# Designing a minibinder for a DUF3783 protein

The target is a DUF3783 domain-containing protein from Bacillota.

Target sequence: MACALLYNFKDAARLQKVRFALFKLGVSGRVVAPEELSQPIGYLCDLEGFSPVEETGEGGFSDEMLVLCGLSGPQLDALLSSLRRSRVVVALKAVVTEDNAAWSSLQLHDELRQEHEAMKGTRPKDAEKHSAHRK

Starting binder sequence: QPEREVRLYARDLPPNPDNTFLIELIIRDRNGRPARVYEVEYELEPDETPEEVVRFLEERLRRR

The two are predicted to dock like this:
């Protein structure tokens, strides 16, 4: 069962573009409220075996984030193509897996931010100079 | 062994569409299902080529 979790799409036009792309694929979209950020991702996606937690919304984030659950490879490709054609780039995207389904949105966001910053870190030229120096 | 696929698209973005690329990394599990999607906009410097950047990112991700 395919679904998507949408976070912090404050621009109505961007939100509608994402929702339309999901609608064309038959993928349900859920806008996640700030008070739900501590819930397990699997619970938010209605996966079996996940229940809401008693919980504390102690953190937050303002980045747009898109979390995808149960999409096939072709569905993912179509979604990415549709967003690209609509000029919507969501930097923080994740797919729900067995490893992260128990994470909260807050934990997932921290991981995605770290990965995003690591990918933007060292340019090839800087790394090439560093490697050459070692030799 | 996770399958890693890196795609690079020229972006039609003002003011420098030919200098800005969308890099997509898709990691799939052994069943071919998407496990992770990572996208970053990257502004290509004059002395970089798209191939160099893609290769660098692929190597960096293999170490993780």
């Amino acid at each position: 069962m395919a679904c998507a979790l949408l976070y912090n799409f404050k621009d109505a036009a961007r939100l509608q573009k994402v929702r339309f792309a999901l609608f064309k694929l038959g993928v349900s979209g859920r806008v996640v409220a700030p008070e739900e950020l501590s819930q397990p991702i699997g619970y938010l996606c209605d996966l079996e075996g996940f229940s809401p937690v008693e919980e504390t919304g102690e953190g937050g984030f303002s980045d747009e984030m898109l979390v995808l659950c149960g999409l096939s490879g072709p569905q993912l490709d179509a979604l990415l193509s549709s967003l690209r054609r609509s000029r919507v780039v969501v930097a923080l995207k994740a797919v729900v897996t067995e490893d992260n389904a128990a994470w909260s949105s807050l934990q997932l966001h921290d991981e995605l931010r770290q990965e995003h910053e690591a990918m933007k870190g060292t340019r090839p030229k800087d790394a090439e100079k560093h490697s050459a120096h070692r030799k | 062994q996770p399958e890693r696929e890196v795609r690079l698209y020229a972006r039609d973005l003002p003011p420098n569409p030919d200098n800005t690329f969308l890099i997509e990394l898709i990691i799939r599990d052994r069943n071919g299902r998407p496990a992770r999607v990572y996208e970053v906009e990257y502004e290509l410097e004059p002395d970089e080529t798209p191939e160099e950047v893609v290769r660098f990112l692929e190597e960096r991700l293999r170490r993780r």

All structures and outcomes here are computed, so each verdict reflects a predicted interface and not a measured affinity.

## Design 1: P34R, R36Q and F56W

What happens if the binder's loop residue P34 becomes arginine, R36 in strand 3 becomes glutamine, and F56 in the helix grows to tryptophan? The starting binder, our first baseline, has no reliable placement on the target, so these residues have no assignable contacts.

The design is predicted to bind worse and is dropped. Its placement is also uncertain, leaving no contacts to explain the result.

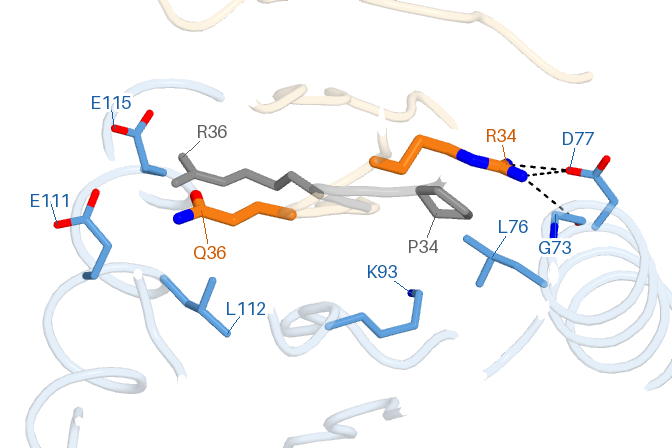
P34R and R36Q, with old side chains in gray, new ones in orange, and target residues including L76, E111 and E115 in blue. These views use one predicted model apiece and draw its polar contacts as dashes; only those that persist from model to model count as bonds in the text.

## Design 2: D12L, E24K and V40I

These replacements remove a negative charge at D12 in a binder loop, reverse the charge of E24 in strand 2, and enlarge V40 in strand 3. None has known partners yet. How does the less acidic binder fare?

It comes out behind in the prediction, and the baseline stays. With no dependable model of the complex, the cause remains open.

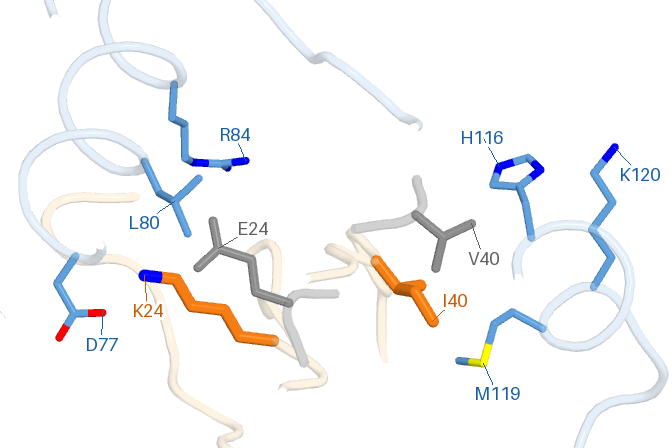
E24K and V40I with target residues including L80, R84, H116 and M119.

## Design 3: R60E

The binder's R60 lies in the helix, with no established target contact. What does reversing its charge do?

Predicted binding is weaker, so arginine stays. The loss belongs to this one replacement, though the binder's position is too uncertain to say why.

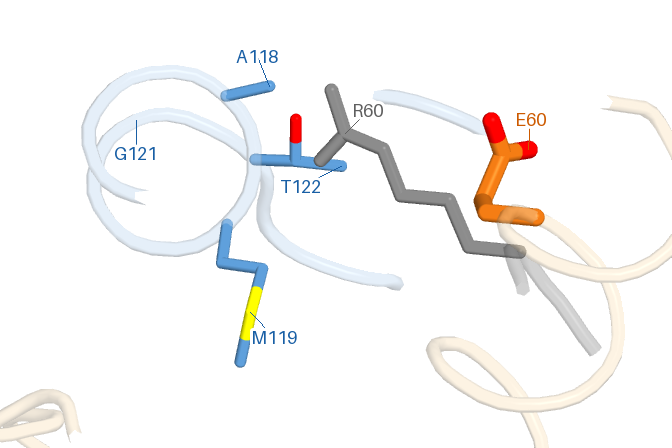
R60E with target residues A118, M119, G121 and T122.

## Design 4: I27R

Does it help to exchange the binder's hydrophobic I27, in strand 2 and without a known partner, for a long, positively charged arginine?

The design scores below the baseline and is set aside. It finds no convincing position on the target, so contacts offer no explanation.

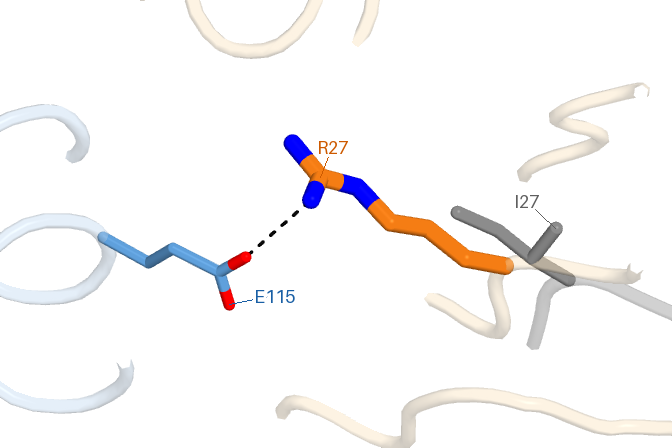
I27R with target residue E115.

## Design 5: P14A, Y38W and E48I

The binder's loops lose a rigid proline at P14 and a charge at E48, while Y38 in strand 3 takes a larger ring. None has a defined contact in the baseline. Which way does the prediction move?

It moves toward weaker binding, and the starting sequence is kept. The docking remains unresolved, and the three effects cannot be separated.

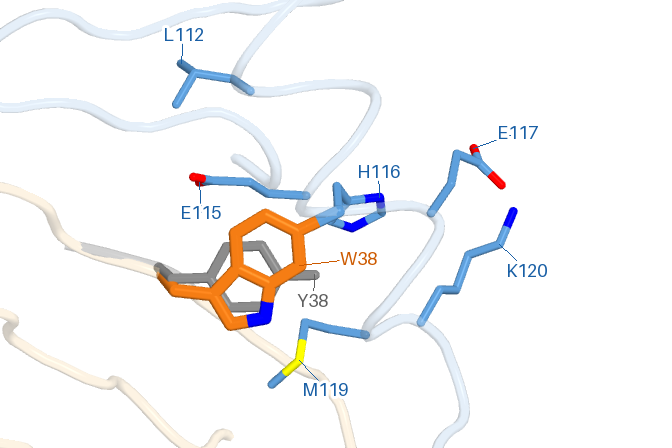
Y38W with target residues including L112, E115 and H116.

## Design 6: E24D, R33Y and E39Y

Suppose the binder's E24 is shortened to aspartate, while tyrosines replace R33 in a loop and E39 in strand 3, all without assigned partners. Is aromatic surface more useful than charge here?

This combination is predicted to bind worse and is discarded. No trustworthy complex emerges to show why.

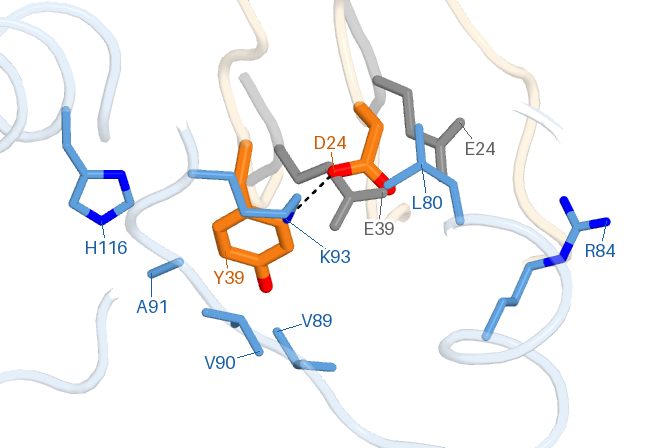
E39Y and E24D with target residues including R84, A91 and K93.

## Design 7: F56L

Leucine keeps the binder's helix position 56 hydrophobic but removes the ring of F56, whose contacts are undetermined. Does the ring matter?

The prediction is essentially unchanged, and the baseline keeps phenylalanine. Since neither version docks reliably, this says little about the ring's value in a formed interface.

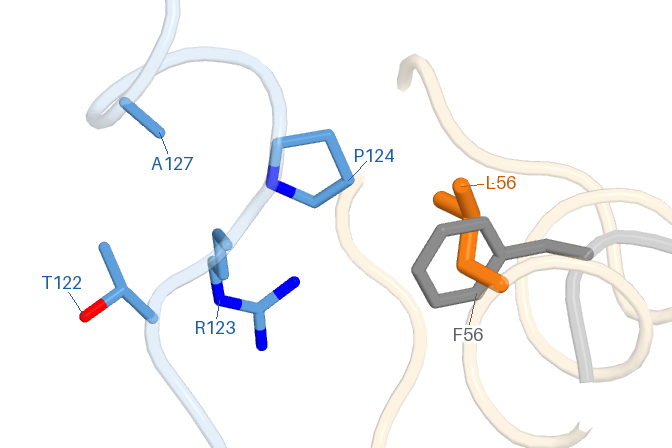
F56L with target residues T122, R123, P124 and A127.

## Design 8: E43R, E45V and L57G

What follows when the binder's E43 in strand 3 turns positive, E45 in a loop turns hydrophobic, and L57 in the helix loses its side chain? Their baseline contacts are unknown.

The design falls behind in the prediction and is not kept. It has no settled interface to inspect. Glycine often destabilizes helices, which could contribute, but that replacement is not tested alone.

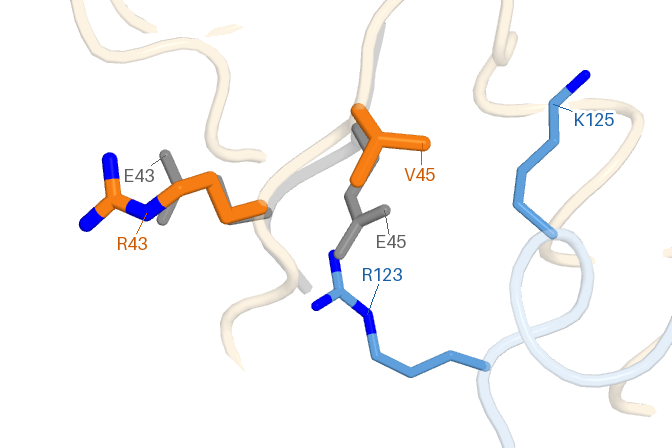
E45V and E43R with target residues R123 and K125.

## Design 9: I27R, N31R and E39S

I27R returns in the binder's strand 2, joined by another arginine at loop residue N31 and a small serine at E39 in strand 3. The old residues have no defined partners. How does this combination do?

The modelled interface improves, and this design becomes the baseline. The binder now has a credible position. Its R27 lies against the target's E115 and forms a salt bridge with it, while R31 makes no lasting contact. Binder S39 pairs backbone to backbone with the target's A91, hydrogen bonds to K93, and uses its backbone to bond with H116.

A small side chain may let strand 3 approach the target's strand closely enough to pair. I27R alone scores below the start, so its companions appear to matter, but neither is isolated.

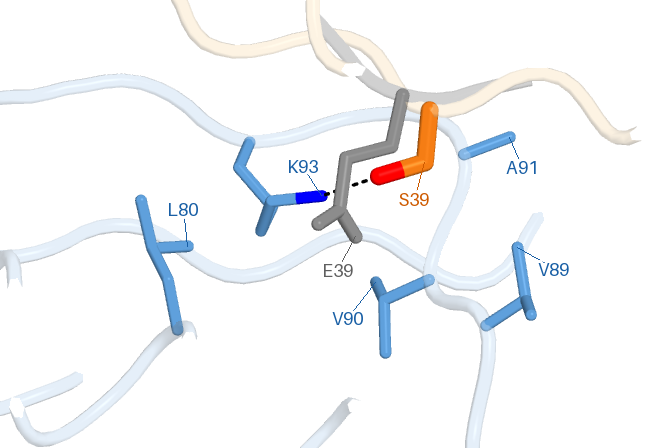
E39S with target residues L80, V89, V90, A91 and K93.

## Design 10: L61F

The binder's L61, in the helix, rests against E115 and M119 on a target helix. What does a larger, aromatic side chain do there?

Predicted binding is stronger, and F61 joins the baseline. It touches the same target residues. Elsewhere, binder F56 gains contact with target A127, while binder R7 loses its salt bridge to target D77, and binder E24 and R27 stop packing against target L80 and E115, respectively.

The ring may fit better against the flexible methionine, although this mix of gains and losses gives no clear explanation.

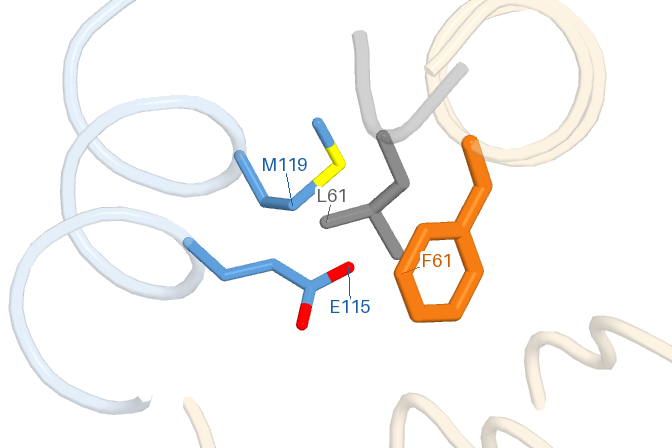
L61F with target residues E115 and M119.

## Design 11: E41D, L44A and E45R

Binder E41, in strand 3, sits against the target's V89. In the following loop, L44 grazes the target's R123, and E45 both lies along that arginine and forms a salt bridge with it. What if the first two shrink and the third reverses charge?

The design is predicted to bind far worse, no longer docks reliably, and is dropped. Repulsion between the new arginine and target R123 is a plausible cause, though the shortened side chains may contribute.

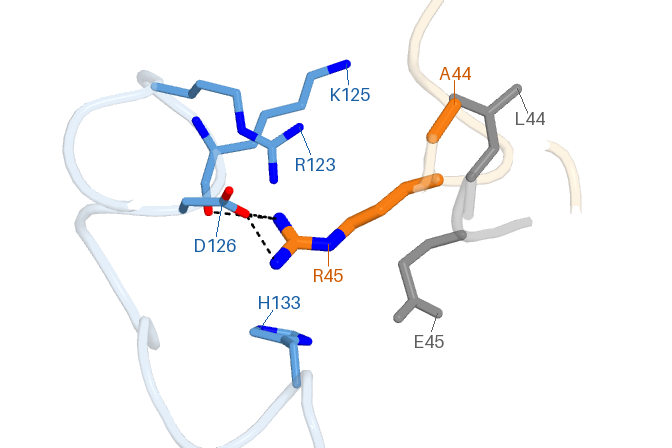
E45R and L44A with target residues R123, K125, D126 and H133.

## Design 12: R4S, V40I and F61E

Binder R4, in strand 1, has no consistent partner, while V40 touches the target's H116 and K120, and F61 touches its E115 and M119. What is the net effect of serine, isoleucine and glutamate at these positions?

The design scores about level with the baseline, which stays. Neither S4 nor E61 holds a target contact, but I40 additionally reaches target M119. Binder R7 regains target D77, binder E24 regains target L80, and binder R60 hydrogen bonds to the backbone of target M119. These gains may offset the lost ring, which is dispensable in this combination.

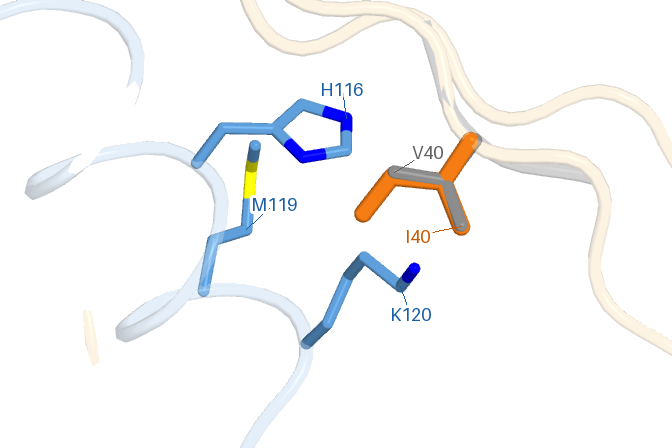
V40I with target residues H116, M119 and K120.

## Design 13: D47T

The binder's loop residue D47 forms a salt bridge with the target's K125. How does a neutral threonine compare?

Predicted binding is much the same, and the baseline keeps D47. The threonine has no steady partner, while binder R27 again nestles against target E115. The lost bridge may be worth little, as is common for charge pairs exposed to water.

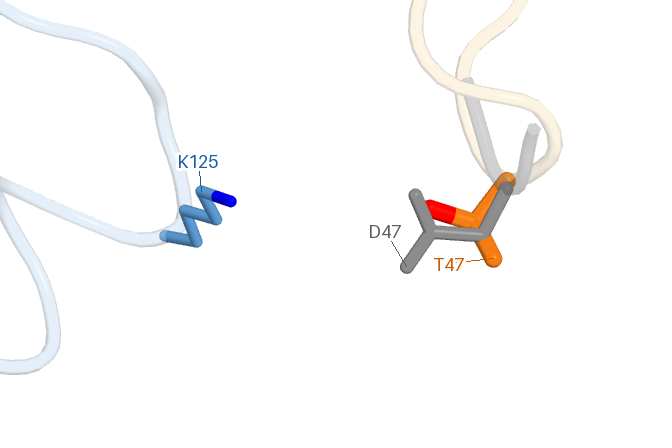
D47T with target residue K125.

## Design 14: E24D

Binder E24 makes a salt bridge from strand 2 to R84 on a target helix. Aspartate has the same charge but is one carbon shorter. Does that difference register?

The modelled interface deteriorates sharply, so E24 stays. D24 bridges to the target's K93 instead and touches L80. Binder R7 gains a bridge to target D77, and binder I26 meets target L76 and L80. However, binder A35 and V37 lose their backbone hydrogen bonds to target V95 and K93, and binder R27 loses its bridge to target E115.

The shorter acid seems to favor a shifted position that undoes part of the strand pairing. Conserving charge does not necessarily conserve geometry.

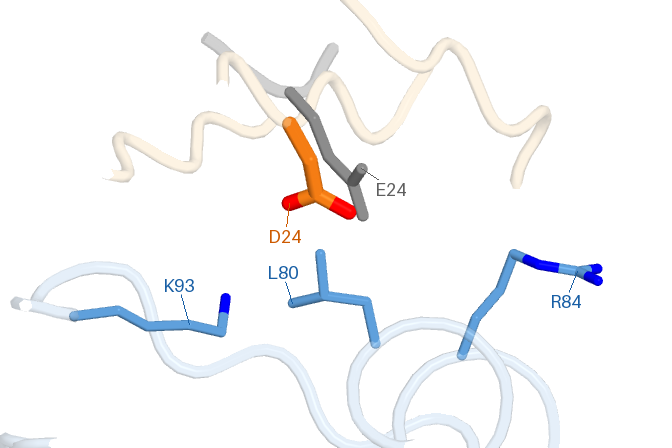
E24D with target residues L80, R84 and K93.

## Design 15: R33D, E45Q and D47E

The binder's loop residues R33, E45 and D47 form salt bridges with the target's E98, R123 and K125, respectively. What comes of reversing the first charge, neutralizing the second and extending the third?

The design scores below the baseline and is set aside. Those bridges all disappear: D33 only brushes target G73, while Q45 and E47 lie against their former partners. Binder E24 and I26 gain target L80, and binder R28 bridges to target D77, but binder L25, R27 and A35 lose their links to target M119, E115 and V95. Since D47T is tolerated, position 33 or 45 is the likelier cause.

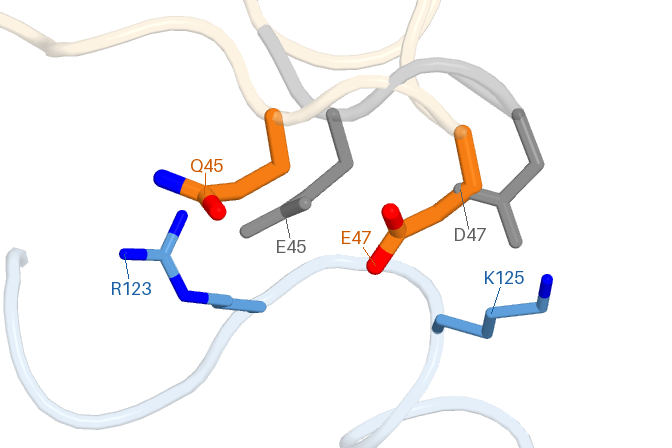
D47E and E45Q with target residues R123 and K125.

## Design 16: R27L, R60Q and R64V

Binder R27 bridges to the target's E115. Binder R60 hydrogen bonds to the backbone of target A118 and leans on M119, which the binder's terminal R64 just reaches. How does the design respond to losing these positive charges?

Predicted binding is far weaker, with no dependable placement left, and the baseline stands. The arginines may help hold the target's helix through both charge and long aliphatic stems, but their individual shares are unknown.

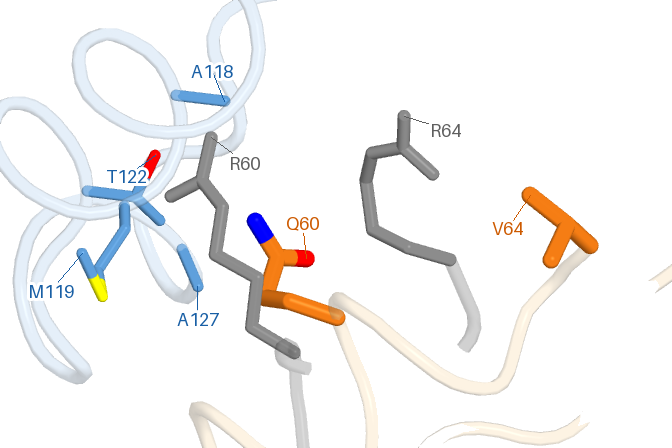
R60Q and R64V with target residues A118, M119, T122 and A127.

## Design 17: A35V, R36A and V40F

In the binder's strand 3, A35 pairs with the backbone of target V95, R36 bridges to target E111 and E115 while touching L112, and V40 meets target H116 and K120. What happens when this strand becomes more hydrophobic?

The design comes out far ahead in the prediction and becomes the baseline. V35 keeps the backbone bond and adds contact with target T97. A36 only skims target K93, A94 and L112, and F40 spans target H116, M119 and K120. Binder R7, D12 and R64 gain bridges to target D77, R87 and E115. Binder R27 loses its bridge, and binder Y38 loses contact with target L92 and its hydrogen bond to E115.

Valine's preference for strands and phenylalanine's broad surface may outweigh the lost bridges, though no single replacement can take the credit.

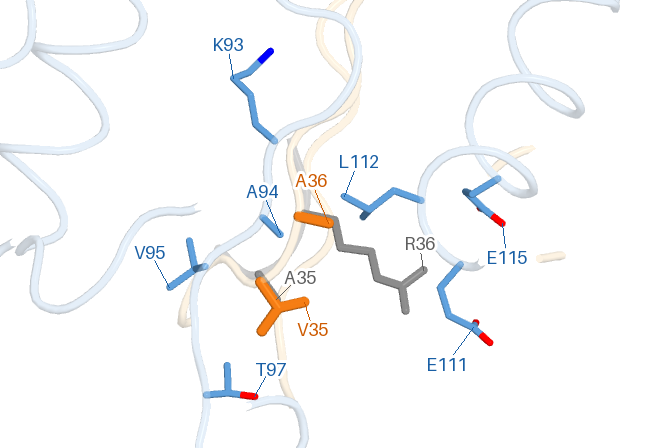
R36A and A35V with target residues including V95, T97, E111 and E115.

## What this target wants from a binder

Design 17 is the best overall and is predicted to bind far better than the start. It carries I27R, N31R, A35V, R36A, E39S, V40F and L61F.

Final binder sequence: QPEREVRLYARDLPPNPDNTFLIELIRRDRRGRPVAVYSFEYELEPDETPEEVVRFLEERFRRR

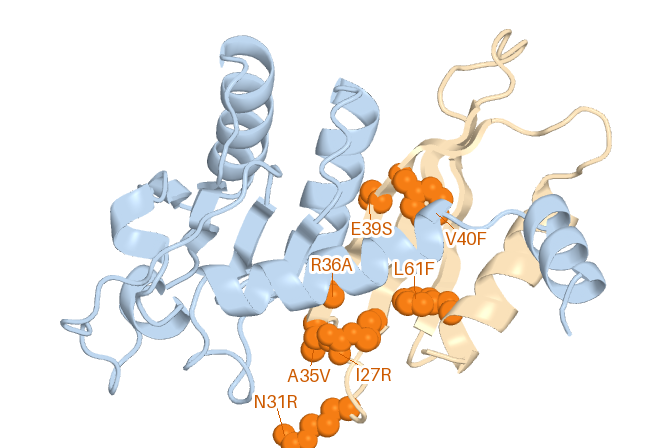
The final complex, with the target in pale blue, the binder in pale orange, and side chains that differ from the start as orange spheres.

The predictions favor a binder strand whose positions 35, 37 and 39 pair with the backbone of the target's V95, K93 and A91. The best version has valines at 35 and 37, small residues at 36 and 39, and aromatic rings at 38 and 40 against the target helix around H116. Binder L25, F40, L57, R60 and F61 surround the target's M119 with nonpolar surface.

Around this core, the predictions favor complementary charges: binder E24 for target R84, binder E45 for target R123, binder R33 for target E98, and arginines near target E115.

The clearest replacement to avoid is shortening binder E24. The predictions also disfavor making position 60 acidic, removing the arginines at 27, 60 and 64 together, and combinations that disturb the charges at 33 or 45. Much of this evidence comes from grouped replacements, so it supports the combinations more firmly than any one residue.